Substitutions in a nanobody against peptidylprolyl isomerase

Target, a eukaryotic peptidylprolyl isomerase: MGVTKTIIKEGSGEKPKPGQTVVIEYTGWLKDASKSDKKGNKFDSSVGRGDFEVKIGVGQVIRGWDEGVTQMRVGEKATLDISRLNSPGTDSMPSDFGYGARGFPGHIPANADLMFDVELKDLK

Starting nanobody, numbered sequentially rather than by an antibody scheme: QVQLQESGGGLVQPGGSLRLSCAASGFTLNRYAMSWVRQAPGEGREWVSTIGIFGGRTYYADSVKGRFTIARDNVKNTLYLLMDSLKSDDTAVYYCARYDPIKGGYDYWGQGTQVTVSS

The two are predicted to dock like this:
């Protein structure tokens, strides 16, 4: 099991279908098992940028989001605990950065375990 | 529209210095992790440096540590790369790019600025 969803606030709306655009507010941390909430260094947040919109369930985002967000209902806020099995290729070692650099050396390690708080605000 | 526009490249002698600028429009630069990536003639792109969103964290490729400094000016919405002690191996087109960790890659790139280090 590569993603575990823990509900913070229940939603009452529909679940996204694959290929549907989701409207999301999120914050992301590197996972730190020594913390009670497992939230280590924050690496990203949509707060202050406007809501994040993306097609879900179709490989346009990291695998843990495709699996985790498609389980959510509109109005739901949840924590996604994502293991490296569902984040392969989120980052890579510098040598894998060749010239099509993927990942984010030093910021998000290759195959990092991640924690996200996610609110599914709407479907389009 | 998101746009990134690099400037400040040029011809410089070995040991010289340059400051590259990347003007951002259509988004608030300090709300995204930002990188410099370079491409030498006939080669693929090589990551150079990154500045993160939180804590002022900066990261450098080993080949440029101690010589290059990434910085940003939130008032001007501009990213910088301060390059010192330049070597011929630093000759490349330098791009600034915006990182999107959810999509797992860079979602916007500038046009690039040429840096040539030659005696």
């Amino acid at each position: 099991m590569g993603v575990t969803k823990t509900i913070i606030k229940e939603g009452s709306g529909e679940k996204p279908k694959p290929g549907q655009t989701v409207v999301i507010e999120y914050t992301g941390w590197l996972k730190d098992a020594s913390k009670s909430d497992k939230k280590g260094n924050k690496f990203d947040s949509s707060v202050g940028r406007g809501d994040f919109e993306v097609k879900i369930g179709v490989g346009q985002v990291i695998r843990g989001w495709d699996e985790g967000v498609t389980q959510m209902r509109v109005g739901e806020k949840a924590t996604l605990d994502i293991s490296r099995l569902n984040s392969p290729g989120t980052d890579s070692m510098p040598s894998d950065f060749g010239y099509g650099a993927r990942g984010f050396p030093g910021h998000i390690p290759a195959n990092a375990d991640l924690m996200f708080d996610v609110e599914l605000k709407d479907l389009k | 529209q998101v746009q990134l526009q690099e400037s400040g490249g040029g011809l410089v002698q070995p040991g010289g210095s340059l400051r590259l600028s990347c003007a951002a429009s259509g988004f608030t630069l300090n709300r995204y992790a930002m990188s410099w990536v370079r491409q030498a003639p006939g080669e693929g792109r090589e990551w150079v440096s990154t500045i993160g969103i939180f804590g002022g964290r900066t990261y450098y490729a080993d080949s440029v540590k101690g010589r290059f400094t990434i910085a940003r000016d939130n008032v001007k919405n501009t990213l910088y790369l301060l390059m010192d002690s330049l070597k011929s191996d630093d000759t490349a087109v330098y791009y600034c790019a915006r990182y999107d960790p959810i999509k797992g890659g860079y979602d916007y790139w500038g046009q690039g600025t040429q840096v040539t280090v030659s005696s």

All structures and binding outcomes here were computed, and none was measured.

1. F54M replaced Phe54 in the nanobody's CDR2, which lay against target Lys42, Phe43 and Asp44. The result was likely a far poorer binder than the incumbent, at this point the starting design. The variant could not be placed reliably on the target, so its contacts were unknown. A flexible methionine may have been a poor stand-in for a flat, rigid ring.

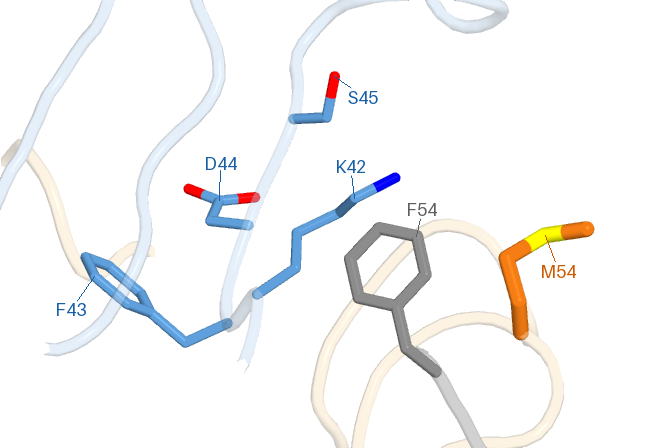
F54M beside target Lys42, Phe43, Asp44 and Ser45, with the old side chain in gray, the new one in orange and target residues in blue. Throughout, dashed lines are the polar contacts of just the one model drawn; the text goes by what most predictions agree on, which may be fewer bonds.

2. D100S changed Asp100 in CDR3, which only grazed target Phe52. Bottom line on D100S: predicted binding was essentially unaffected, and the incumbent stayed. Serine made no consistent contact with the target, suggesting that neither side chain contributed much.

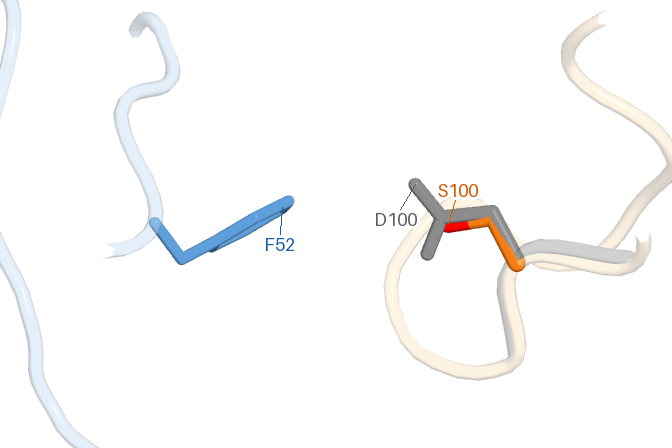
D100S, shown with target Phe52.

3. Y32Q altered Tyr32 in CDR1, which rested against target Arg49 and hydrogen-bonded to it. The substitution made predicted binding weaker. Glutamine still touched that arginine but lost the hydrogen bond, while binder Tyr106 gained a contact with target Tyr99. Losing the bond, or the aromatic face that often suits an arginine, probably outweighed the gain.

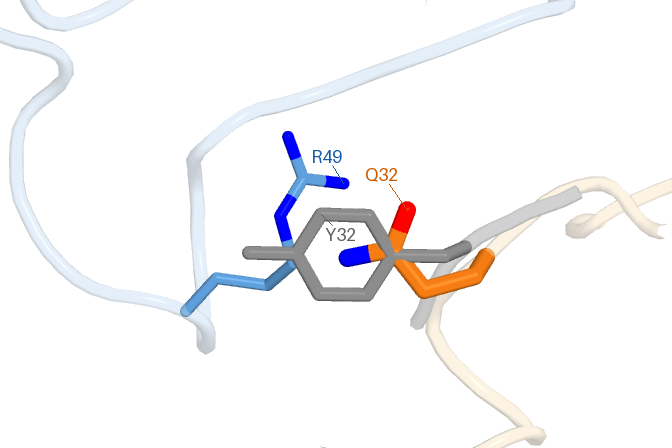
Y32Q, shown with target Arg49.

4. F54Y added a hydroxyl to the CDR2 ring that lay against target Lys42, Phe43 and Asp44. This variant was likely on par with the incumbent and was not kept. Tyrosine met the same target residues. Set beside the methionine result, this suggested that the ring mattered and the hydroxyl added little.

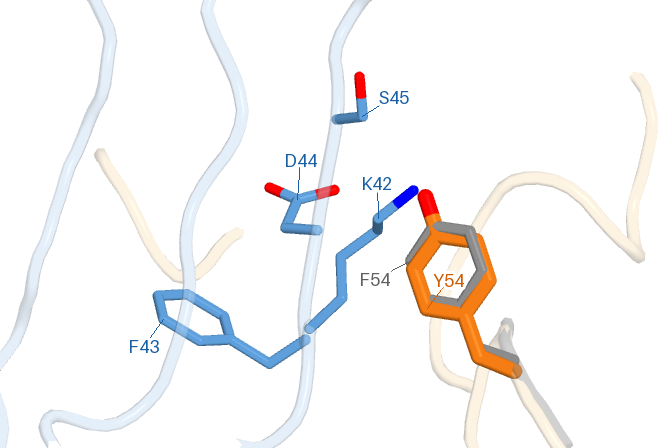
F54Y, shown with target Lys42, Phe43, Asp44 and Ser45.

5. P101I replaced Pro101 in CDR3, which contacted target Phe43, Asp44 and Ile108. Bottom line on P101I: poorer predicted binding. Isoleucine kept those partners and added target Phe104 and His107. Binder Thr50 also reached target Pro105, and binder Ile53 reached target His107. These wider contacts did not explain the loss, though a side chain branched next to the backbone may have fitted the loop awkwardly.

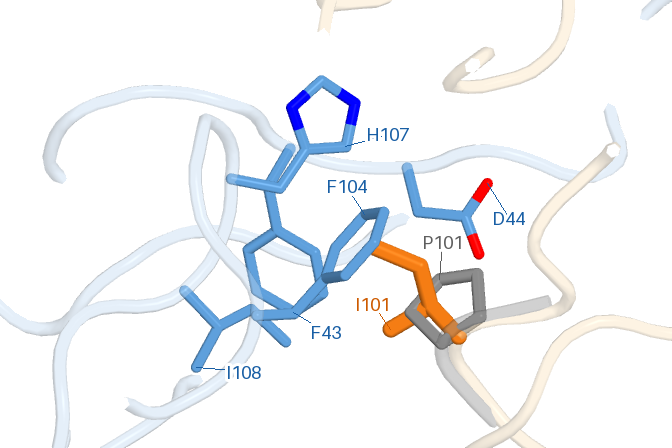
P101I, shown with target Phe43, Asp44, Phe104, His107 and Ile108.

6. R31K changed Arg31 in CDR1, which touched target Gly48 and Arg49 and hydrogen-bonded to the backbone of target Val47. Its own backbone bonded to target Arg49. R31K made predicted binding stronger, and this variant became the incumbent. Lysine kept the packing and backbone bond with target Arg49 but gave up the other contacts. The contacts alone did not explain the improvement. Perhaps a slimmer side chain with the same charge was easier to accommodate.

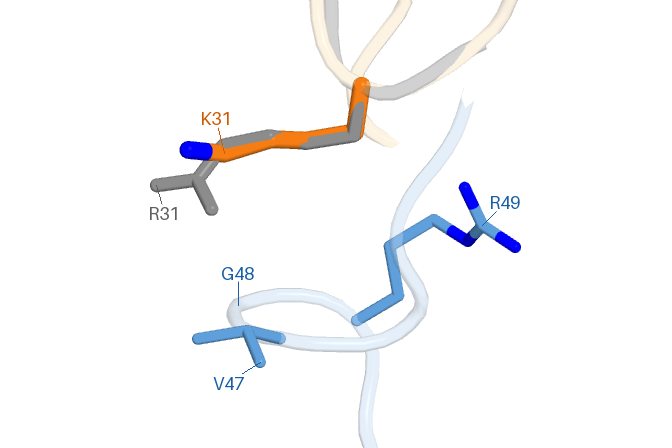
R31K, shown with target Val47, Gly48 and Arg49.

7. I102V shortened Ile102 in CDR3, which sat among target Tyr26, Phe52, Val61, Trp65 and Phe116 and shared a backbone-to-backbone hydrogen bond with target Ile62. The variant likely bound about as well as the incumbent, which stayed. Valine preserved all those interactions, so this largely aromatic pocket apparently accepted either branched hydrophobic residue. Binder Asp100 also came near the like-charged target Asp44, with no evident net cost.

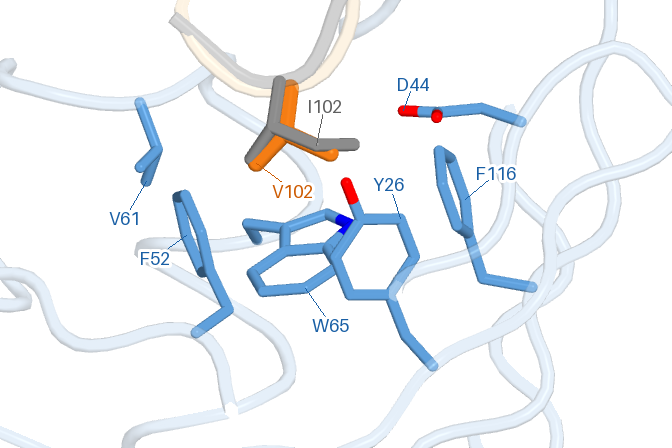
I102V, shown with target Tyr26, Asp44, Phe52, Val61, Trp65 and Phe116.

8. I53L moved the branch point of Ile53 in CDR2, which leaned on target Asp44. Bottom line on I53L: poorer computed binding. Leucine touched target Phe43 as well as Asp44, and binder Asp100 again approached target Asp44. That charge pairing had been tolerated with I102V, so repulsion alone was an unconvincing explanation. Leucine's shape may simply have fitted less well.

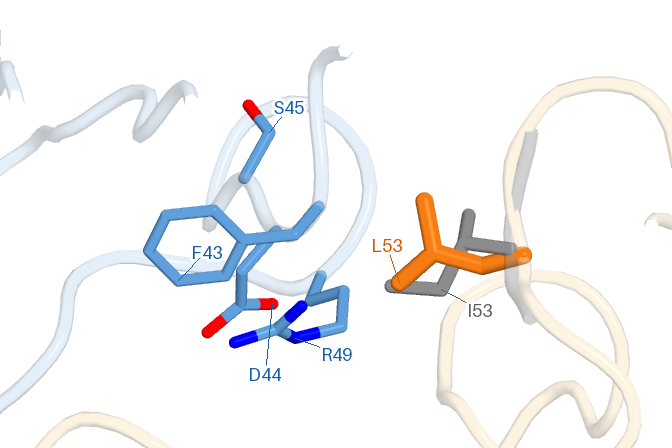
I53L, shown with target Phe43, Asp44, Ser45 and Arg49.

9. K103Y replaced Lys103 in CDR3, which lay along target Phe52. It made predicted binding far weaker. No dependable bound arrangement emerged, leaving no contacts to inspect. The position may have needed a positive charge, a flexible chain or both, and tyrosine offered neither.

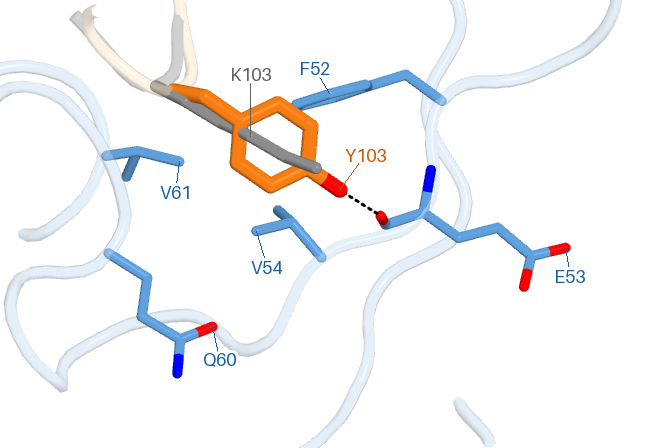
K103Y, shown with target Phe52, Glu53, Val54, Gln60 and Val61.

10. Y106M changed Tyr106 in CDR3, which contacted target Phe104 in the incumbent. The variant was likely an equivalent binder and was not carried forward. Methionine only brushed the target ring, which suggested that close packing from this position was dispensable.

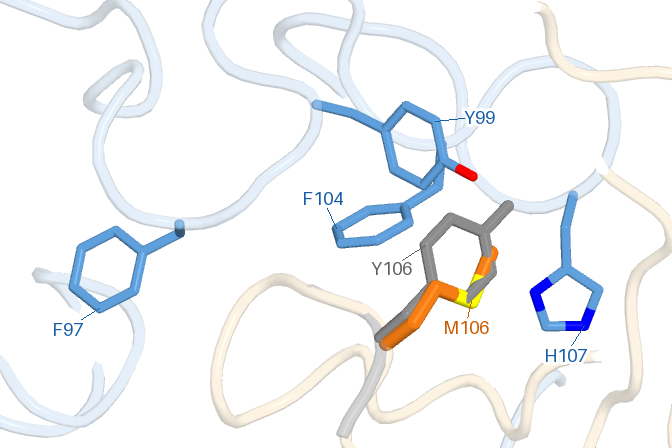
Y106M, shown with target Phe97, Tyr99, Phe104 and His107.

11. F54R put a positive charge in place of the CDR2 ring that met target Lys42, Phe43 and Asp44. Bottom line on F54R: binding was predicted to be poorer. Arginine found no lasting contact, and binder Arg57 lost both its contact with target Asn41 and its hydrogen bond to the backbone of target Lys42. Elsewhere, binder Lys31 reached target Gly48, binder Ile53 reached target Lys42, and binder Asp100 neared target Asp44. As with methionine, the missing ring was the likeliest cause.

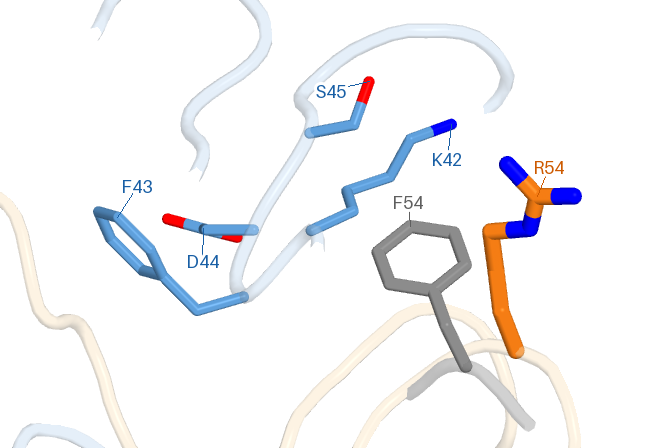
F54R, shown with target Lys42, Phe43, Asp44 and Ser45.

12. T50R enlarged Thr50 in CDR2, which touched target His107. It made modelled binding weaker. Arginine contacted target Phe104 and His107, but binder Ala33 and Tyr99 both lost touch with that histidine. Binder Arg57 also parted from target Asn41, and binder Asp100 neared target Asp44. The long, charged side chain probably crowded its neighbours away from the target.

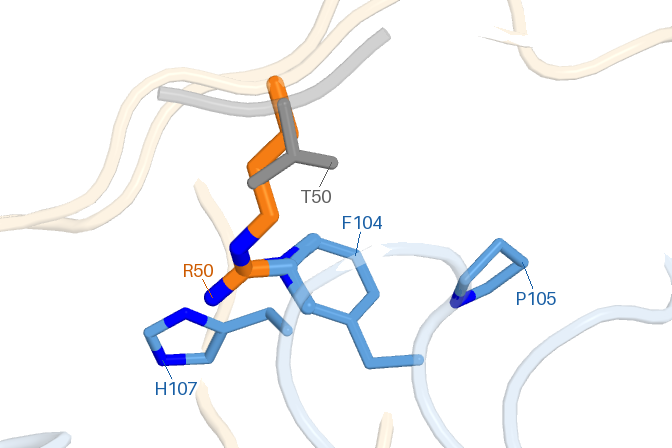
T50R, shown with target Phe104, Pro105 and His107.

13. K31L replaced the recently adopted Lys31 in CDR1, which lay against target Arg49 and bonded to it through the binder's backbone. This was likely a far poorer binder than the incumbent. The modelled complex was too uncertain to assign contacts. Since both arginine and lysine had supported an interface, the site seemed to prefer a long, positively charged side chain to a hydrophobic one.

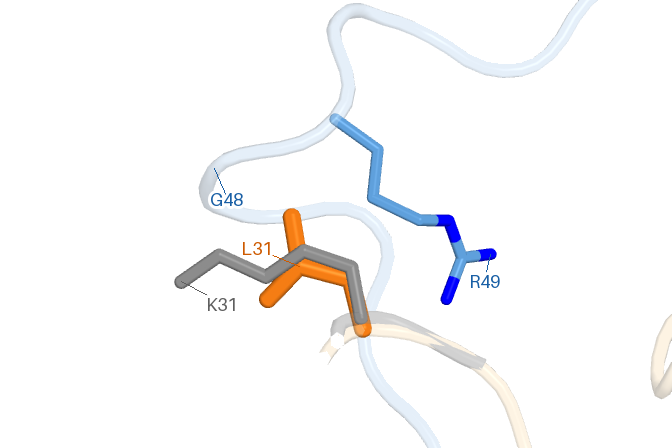
K31L laid onto the earlier design's pose, shown with target Gly48 and Arg49.

14. K103R kept the charge of the CDR3 lysine that rested on target Phe52. Bottom line on K103R: improved predicted binding, so it joined R31K in the incumbent. Arginine retained target Phe52, reached target Val54 and hydrogen-bonded to the backbone of target Glu53. Its longer reach and hydrogen-donating guanidinium group probably suited this strand of the target.

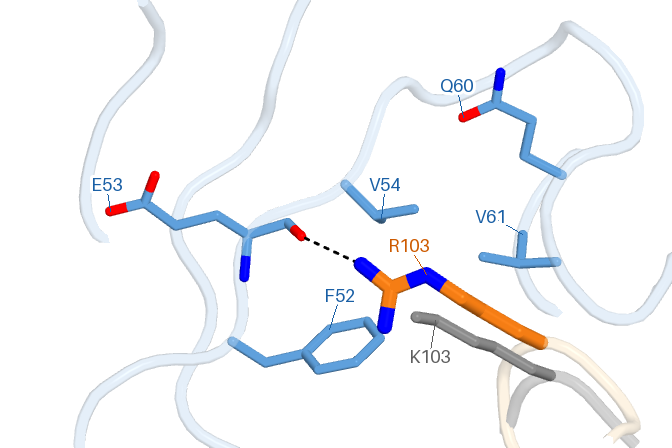
K103R, shown with target Phe52, Glu53, Val54, Gln60 and Val61.

15. P101F put an aromatic ring in place of Pro101 in CDR3, which by then touched target Phe43 and Asp44. It made predicted binding stronger and was carried forward. Phenylalanine kept both partners and added target Phe104, His107 and Ile108. Isoleucine had reached the same residues in an earlier background and fared worse than proline, so the gain probably came from how a flat ring fitted among the target's aromatic side chains.

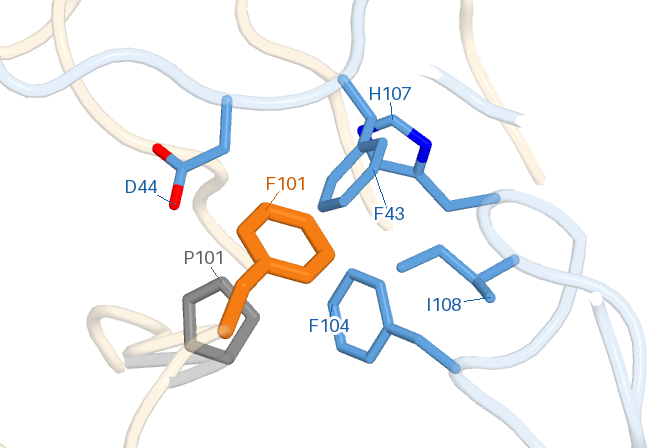
P101F, shown with target Phe43, Asp44, Phe104, His107 and Ile108.

16. G104A added a methyl group to Gly104 in CDR3, which had no persistent target contact. The variant was likely on par with the incumbent, and glycine stayed. Alanine only skimmed target Ile62, Pro88, Ser92 and Pro94, apparently too lightly to matter.

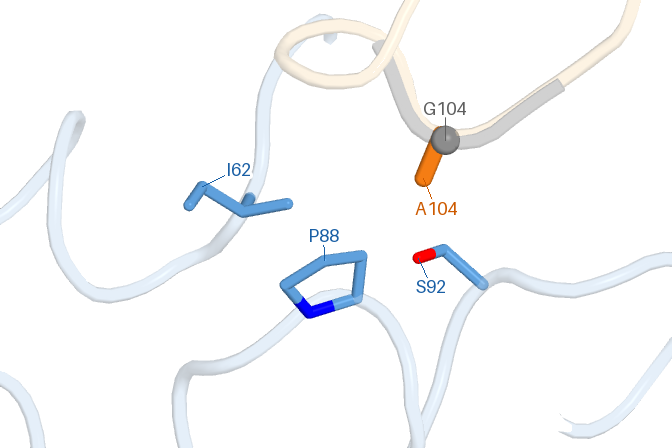
G104A, shown with target Ile62, Pro88 and Ser92.

The best design overall carried R31K, P101F and K103R. It was predicted to bind far better than the starting nanobody, and its interface was modelled with confidence.

Final sequence: QVQLQESGGGLVQPGGSLRLSCAASGFTLNKYAMSWVRQAPGEGREWVSTIGIFGGRTYYADSVKGRFTIARDNVKNTLYLLMDSLKSDDTAVYYCARYDFIRGGYDYWGQGTQVTVSS

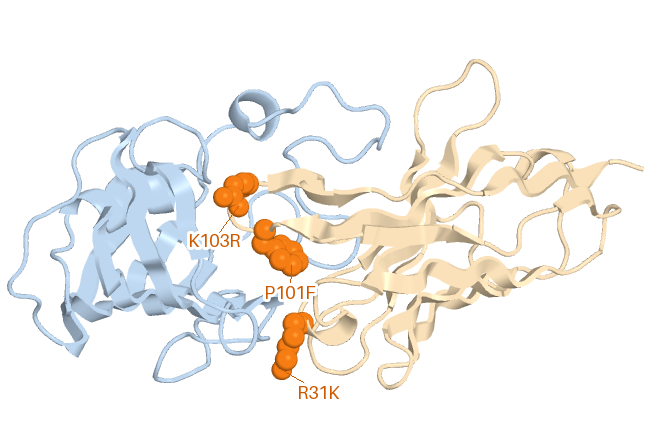
The whole final complex, with the target in pale blue, the binder in pale orange and the side chains changed by R31K, P101F and K103R as orange spheres.

Against this target, the predictions favored an interface centred on CDR3. Binder position 101 did best with phenylalanine among target Phe43, Phe104, His107 and Ile108. Position 102 took isoleucine or valine in the hydrophobic pocket, with its backbone bonded to target Ile62. Position 103 did best with arginine along target Phe52, Glu53 and Val54.

Around that core, the predictions favored binder Lys31 and Tyr32 against target Arg49, binder Ile53 against target Asp44, and phenylalanine or tyrosine at binder position 54 over target Lys42 to Asp44. The substitutions tried at binder positions 100, 104 and 106 made little difference.

The binder changes to avoid, by these predictions, were losing the ring at 32 or 54, leucine at 31 or 53, arginine at 50, isoleucine at 101 and tyrosine at 103. Several of these touched more of the target than the residue they replaced, so extra contacts alone were a poor guide to predicted binding.